# Mutating a minibinder against a DUF3227 protein

How does a small protein cover a greasy surface while accommodating the charges and polar groups around it? That is the problem posed by this mostly helical site on a DUF3227 domain-containing protein from Candidatus Bathyarchaeota archaeon.

Target sequence: MVSIFVPNSTHSINDSTDILLEVFRWAFRRIVCSSLGESAGEAVIFFIKETLRRDPIEVLWENPRAVYDEMVRLFGEGTKILISILILNINREYGLSMDPEYFLELMCNGGQSAINEIRSFIESVAKARGGR

Starting 67-residue minibinder: DLEEIFERLASMSESKMSSMSPKDRRQLRRRMRNFNRAEAAAHGSAADMAEVLRELKALFEFLAKFI

The predicted pose of the binder on its target:
């Protein structure tokens, strides 16, 4: 639905991010389920969403440390294993080269520079998915 | 296959995966079997999802000792 109200011009910036995140959300779900199996992938996504009380991809964009912290509540020391598997499989599927250990450091950092690097990775995945 | 992925992950990190004894490898396979059974039996209910998550957590926490 297109609004003719002036506020919609500011929504163009947010709409572009919403589209980007929708593409990444689809790619992420495919990667999680292909990595772990359909039932396990669905369980992981379900419980992360339940603990965050929000869409995990939106939170990843805004505050990656919060996603990391909730994953630690679910998986404890296994969180690093899960994230590393997902990064490796994202790299393989989309022709990227993010170092899993470095990505973990970015998620834990909490600073705006680390957030920006994670956002750049999300953009890379979304662009690569679109070109495939 | 999760086992192949785990071995690739270990080879790419400065991990202790090379220290996994034959006994540890048998335990890994046992945890993988437990996870695979829970995953295959799941039908999408919250109880099924919780069981799958529990087995996945146990598997990954075991692996975290070596990676």
């Amino acid at each position: 639905m297109v609004s003719i109200f002036v506020p919609n011009s500011t929504h163009s910036i947010n709409d572009s991010t919403d589209i980007l995140l929708e593409v990444f959300r689809w790619a992420f779900r495919r990667i999680v389920c292909s990595s772990l199996g359909e039932s396990a992938g669905e369980a992981v996504i379900f419980f992360i969403k339940e603990t965050l009380r929000r869409d995990p991809i939106e939170v990843l964009w805004e505050n990656p440390r919060a996603v990391y912290d909730e994953m630690v509540r679910l998986f404890g020391e296994g969180t690093k294993i899960l994230i590393s598997i997902l990064i490796l499989n994202i790299n393989r599927e989309y022709g990227l080269s993010m170092d899993p250990e470095y990505f973990l450091e970015l998620m834990c950092n909490g600073g705006q520079s680390a957030i920006n690097e994670i956002r750049s990775f999300i953009e890379s995945v979304a662009k690569a998915r679109g070109g495939r | 296959d999760l086992e192949e992925i785990f071995e690739r992950l270990a080879s790419m990190s400065e991990s202790k995966m090379s220290s996994m004894s034959p006994k540890d490898r048998r335990q890994l396979r046992r945890r993988m079997r437990n996870f695979n059974r829970a995953e295959a039996a799941a039908h999408g209910s919250a109880a099924d999802m919780a069981e799958v998550l529990r087995e996945l957590k146990a598997l990954f926490e075991f692996l975290a000792k070596f990676i």

Every structure and outcome here is a computed prediction, not an assay result. Mutations are always in the binder, and each mutant is compared with the parent sequence, the best design so far.

## F to L at position 60

Is this mutation good or bad for predicted binding? Bad, so it is dropped. Phenylalanine rests against target G78, I81, L82 and I85. The smaller leucine misses I85, and binder K57 loses target L74. Reduced hydrophobic coverage is a plausible cause.

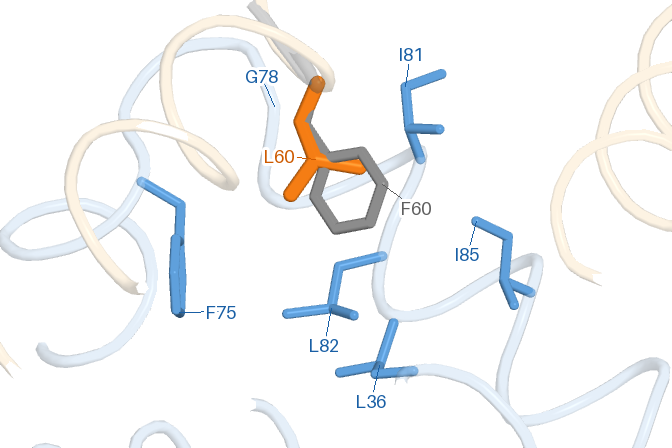
F (gray) to L (orange) at position 60, with target residues in blue, including G78, I81, L82 and I85. Only one of the repeated predictions is pictured each time, with dashes for its possible hydrogen bonds; the text follows the consensus of the predictions, so the two can differ.

## L to T at position 63

What does this do to predicted affinity? It lowers it sharply, and the parent sequence stays. Both residues touch target I81, but short, polar threonine probably covers it less well. Binder F6 gains contact with target I81, while binder E39, L53 and K57 each lose an interaction.

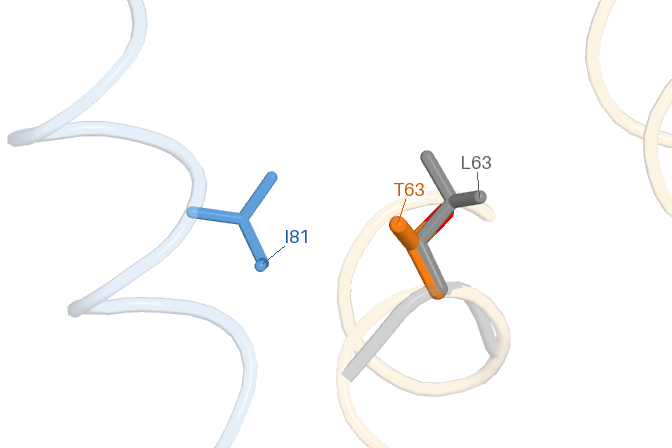
L to T at position 63, beside target I81.

## D to N at position 1

Would this be a gain or a loss for modelled binding? A gain, and the mutant becomes the parent sequence. Aspartate has no stable contact, and asparagine only grazes target S34 and S35. Removing a negative charge may help, but these contacts explain little.

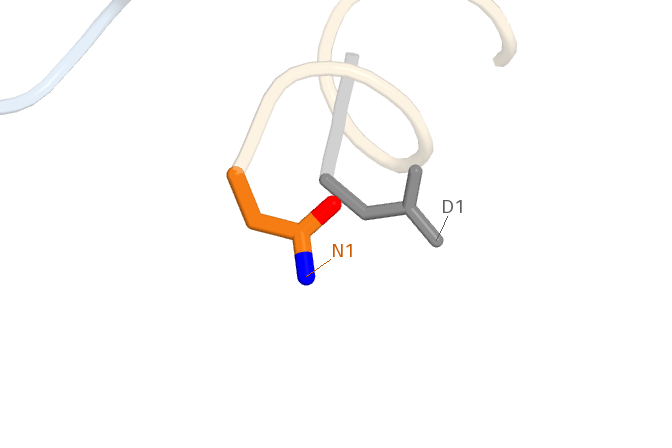
D to N at position 1, with no target residue near enough to draw.

## L to A at position 9, E to R at position 61

Is this mutant a predicted improvement or a regression? A large regression, so neither mutation is kept. Binder L9 lies against target I81, I85 and L88, whereas E61 only skims target F75 through G78. The mutant cannot be placed reliably. Losing leucine's bulk may be responsible, though neither mutation is isolated.

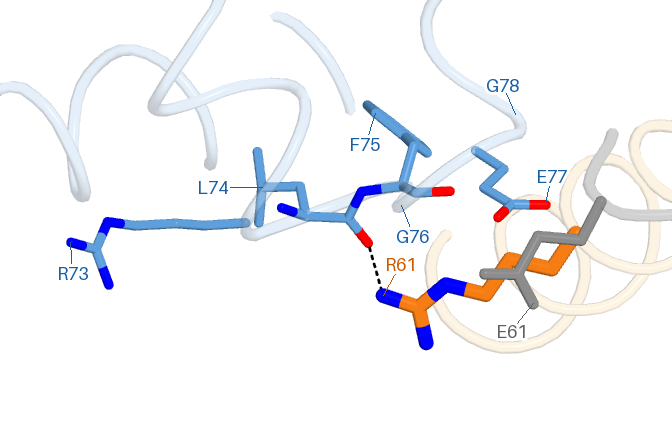
E to R at position 61, near target R73 through G78.

## V to I at position 52, A to L at position 64

Should someone ordering this mutant expect better or worse binding? Much worse, and it is set aside. Position 52 adds target S39 and A43 to its A40 contact, and position 64 adds target I81 to E77. However, binder L53 loses target V44 and binder K57 loses target L74, suggesting that extra bulk at either position disturbs its neighbours.

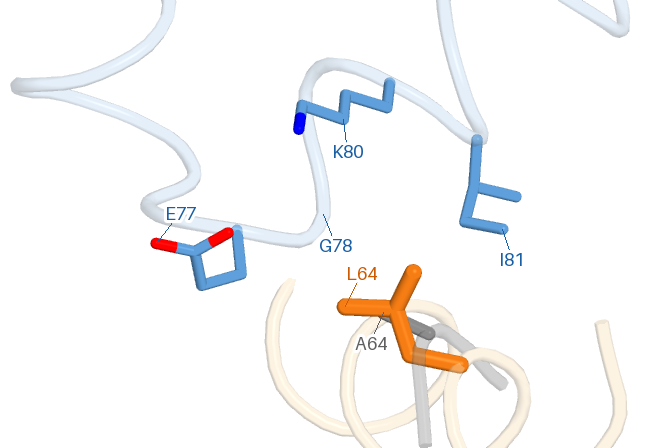
A to L at position 64, with target E77, G78, K80 and I81.

## R to S at position 8, E to R at position 39

Does predicted binding survive this pair intact? No, it weakens greatly, and the parent sequence stands. Binder R8 hydrogen-bonds to target N89 and the L88 backbone, residues that serine hardly reaches. Binder E39 hydrogen-bonds to the backbone of target E38, S39 and A40, while arginine's side chain bonds to the target L36 backbone instead. Either loss could matter.

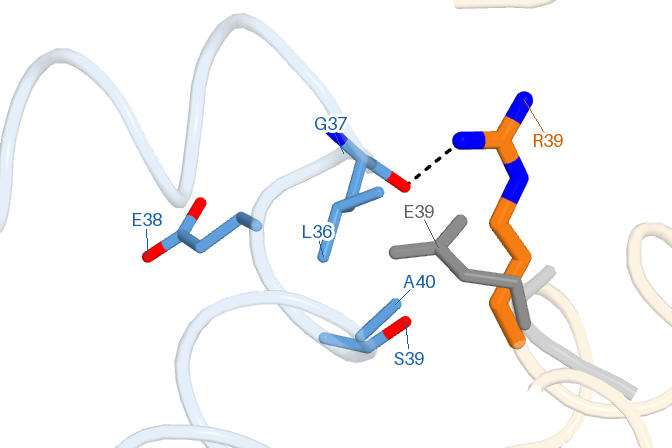
E to R at position 39, facing target L36 through A40.

## A to I at position 42

Is this good or bad for computed binding? Very bad, so alanine stays. Isoleucine presses against target S39, which alanine only brushes. Binder E39 loses its contact with target G37 and its bond to the E38 backbone, and binder R8 loses its bond to target L88. The larger loop residue may crowd the polar contacts nearby.

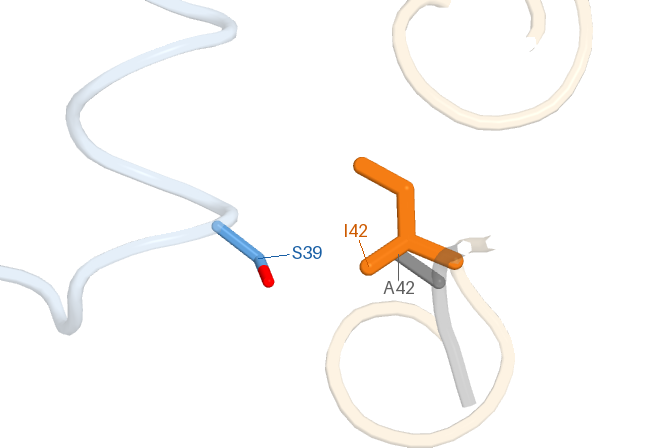
A to I at position 42, beside target S39.

## L to V at position 9

What happens to predicted affinity? It falls, and leucine is retained. Leucine spans target I81, I85 and L88, but valine reaches only I85, and binder R8 loses its bond to the target L88 backbone. This patch seems to need reach as well as hydrophobicity.

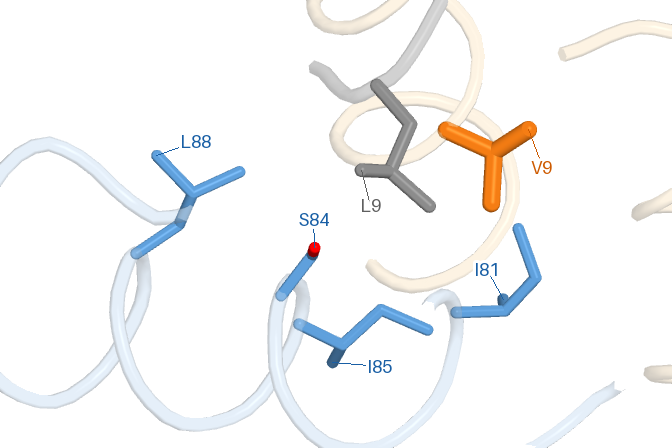
L to V at position 9, with target I81, S84, I85 and L88.

## F to T at position 60, E to K at position 61

Would this pair be a predicted gain or loss? A heavy loss, and both mutations are discarded. No dependable bound arrangement emerges, so the new contacts are unknown. Threonine probably suits target I81, L82 and I85 poorly compared with phenylalanine, but the charge reversal near target E77 may also contribute.

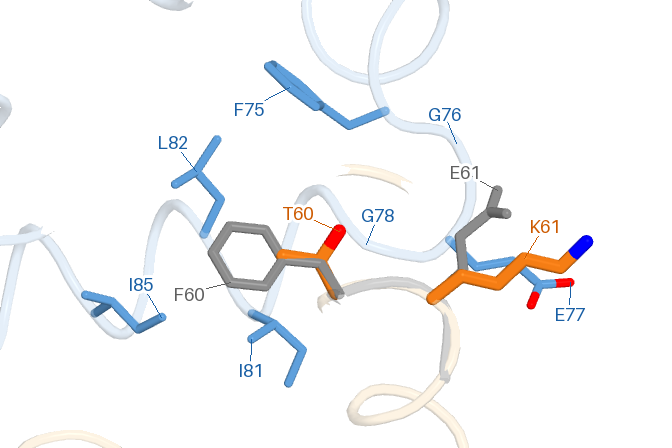
F to T at position 60 and E to K at position 61, with target F75 through G78, I81, L82 and I85.

## R to K at position 8

Does modelled binding improve or regress? It regresses, so arginine remains. Lysine keeps a positive charge near target R92 but loses the packing against target L88 and R92 and the hydrogen bonds to L88 and N89. Arginine's broad guanidinium group apparently offers something that charge alone cannot.

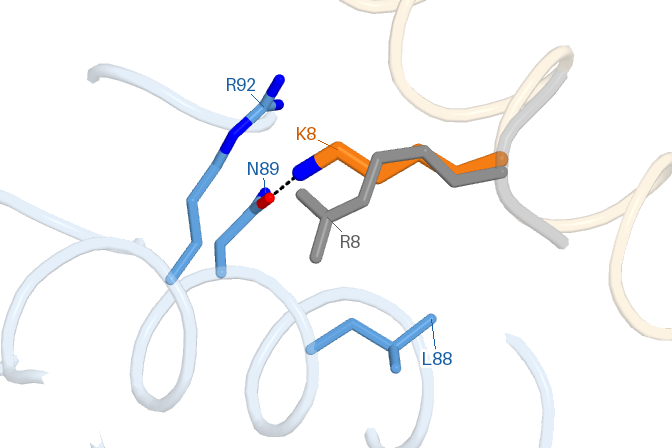
R to K at position 8, with target L88, N89 and R92.

## E to Q at position 39, E to V at position 61

If you ordered this mutant, would you expect tighter or weaker binding? Far weaker, and it is not carried forward. Glutamine bonds to the backbone of target L36 and A40 but lacks glutamate's bonds to E38 and S39. Target E38 begins a helix, where exposed backbone NH groups plausibly prefer a carboxylate. Position 61 stays in marginal contact, though its effect cannot be separated.

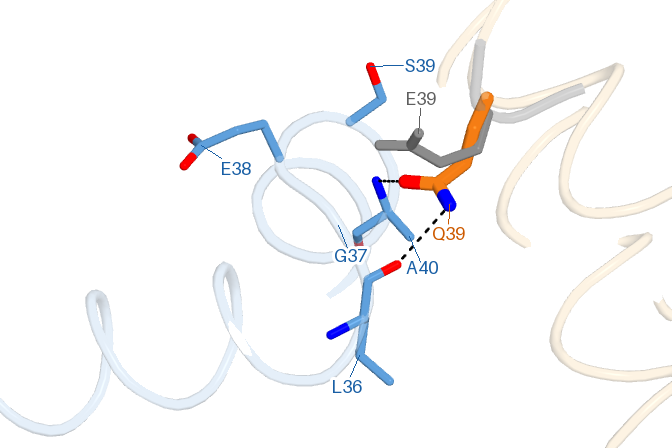
E to Q at position 39, facing target L36 through A40.

## L to A at position 9, M to F at position 49

Does computed binding come through intact? No, it drops steeply, leaving the parent sequence unchanged. The mutant has no trustworthy placement on the target. Alanine may leave a gap over target I81, I85 and L88, or rigid phenylalanine may fit poorly where flexible methionine meets target A43, F46 and F47.

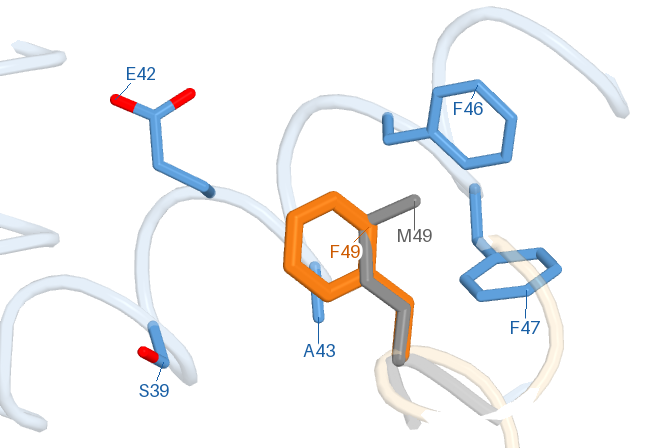
M to F at position 49, near target A43, F46 and F47.

## I to A at position 5, E to K at position 39

Is this pair good or bad for predicted binding? Very bad, and the mutant is dropped. Position 5 keeps target I85 but loses S35. Lysine trades glutamate's hydrogen bonds for one to the target L36 backbone. A positive charge probably suits the start of that helix poorly, although the pairing prevents firm attribution.

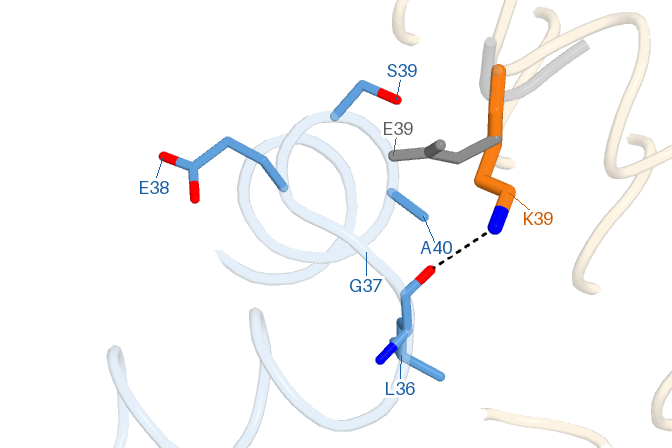
E to K at position 39, facing target L36 through A40.

## A to R at position 46, F to L at position 60

What does this pair do to modelled affinity? It raises it, and both mutations enter the parent sequence. Arginine forms a salt bridge with target E50, where alanine has no lasting contact. Leucine again holds target G78, I81 and L82 without I85. Since leucine alone hurts the starting design, the salt bridge likely drives the gain, but arginine is never tested alone.

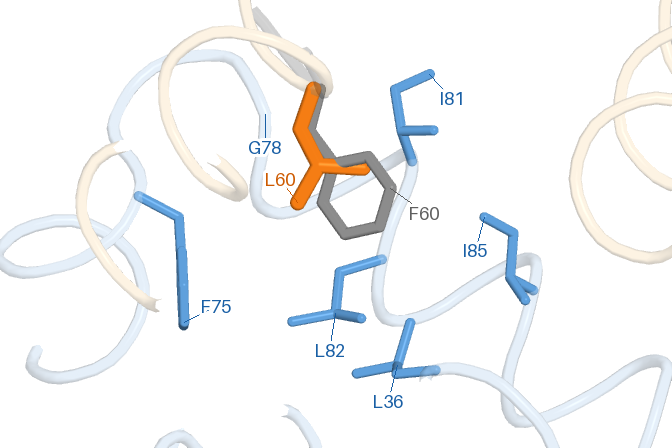
F to L at position 60, near target G78, I81, L82 and I85.

## L to I at position 56, L to K at position 60

Is a gain or a loss in binding expected? A large loss, so both leucines stay. Binder L56 contacts target L36 and F75, and binder L60 contacts target G78, I81 and L82. How the mutant docks is uncertain. Burying lysine's charge is a likely penalty, and isoleucine's different branching may add to it.

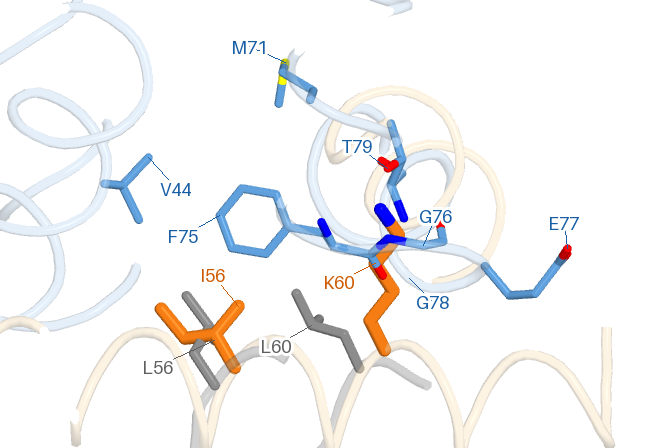
L to I at position 56 and L to K at position 60, overlaid on the parent sequence's pose near target V44, M71, F75 and G78.

## I to A at position 5, S to N at position 13

Is this mutant a predicted improvement or a regression? An improvement, and both mutations are kept. In this parent sequence, isoleucine only grazes target S35, L36 and I85, whereas alanine settles against I85. Position 13 has no stable contact either way.

Binder N1 and L2 gain backbone hydrogen bonds with target S34 and S35 respectively, and binder F6 meets target I85. Binder R8, M12 and L56 each lose some packing. A smaller residue may let the first helix sit closer, but neither mutation can take sole credit.

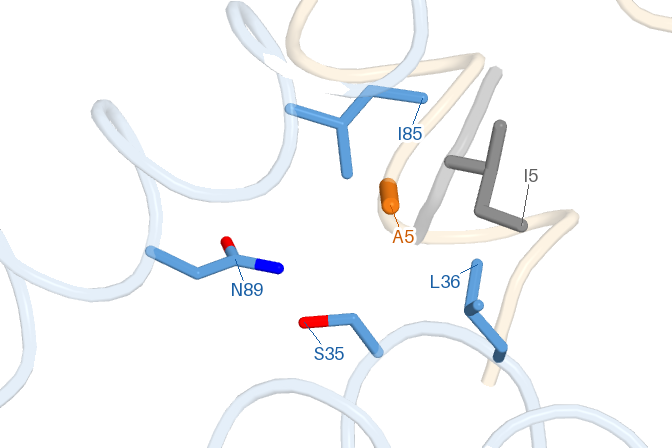
I to A at position 5, with target S35, L36, I85 and N89.

## The final design

The best design overall is predicted to bind far better than the start. It carries D to N at position 1, I to A at position 5, S to N at position 13, A to R at position 46 and F to L at position 60.

Final sequence: NLEEAFERLASMNESKMSSMSPKDRRQLRRRMRNFNRAEAAAHGSRADMAEVLRELKALLEFLAKFI

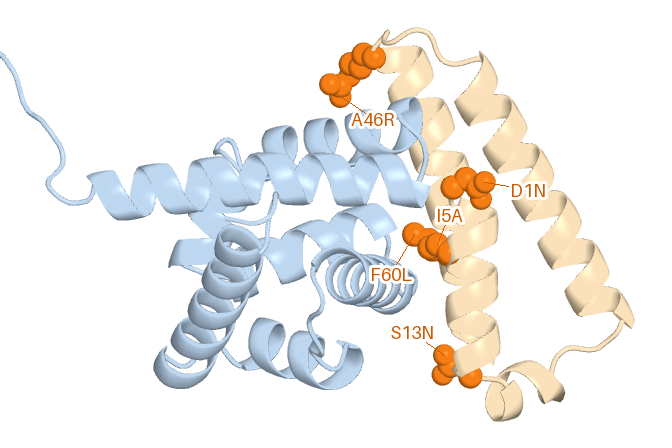
The final complex, with the target pale blue, the binder pale orange and side chains that differ from the start as orange spheres.

## What this target wants from a binder

The predictions favor a hydrophobic core, with binder L9, L60 and L63 covering the target helix that carries I81, L82 and L88. Binder M49, L53 and L56 extend that core over target F47 and F75. Position 60 appears to need a sizeable nonpolar residue, with phenylalanine ahead of leucine in the direct comparison.

Around the core, they favor glutamate at binder position 39 for the backbone of target E38 through A40, arginine at 8 for target N89, and probably arginine at 46 for target E50. Asparagine is preferred to aspartate at position 1, and alanine is accommodated at 5.

They argue against shortening binder L9, placing polar residues at 60 or 63, and adding bulk at 42. Replacing binder E39, or enlarging positions 52 and 64 together, also looks unfavorable, though that evidence comes only from paired mutations.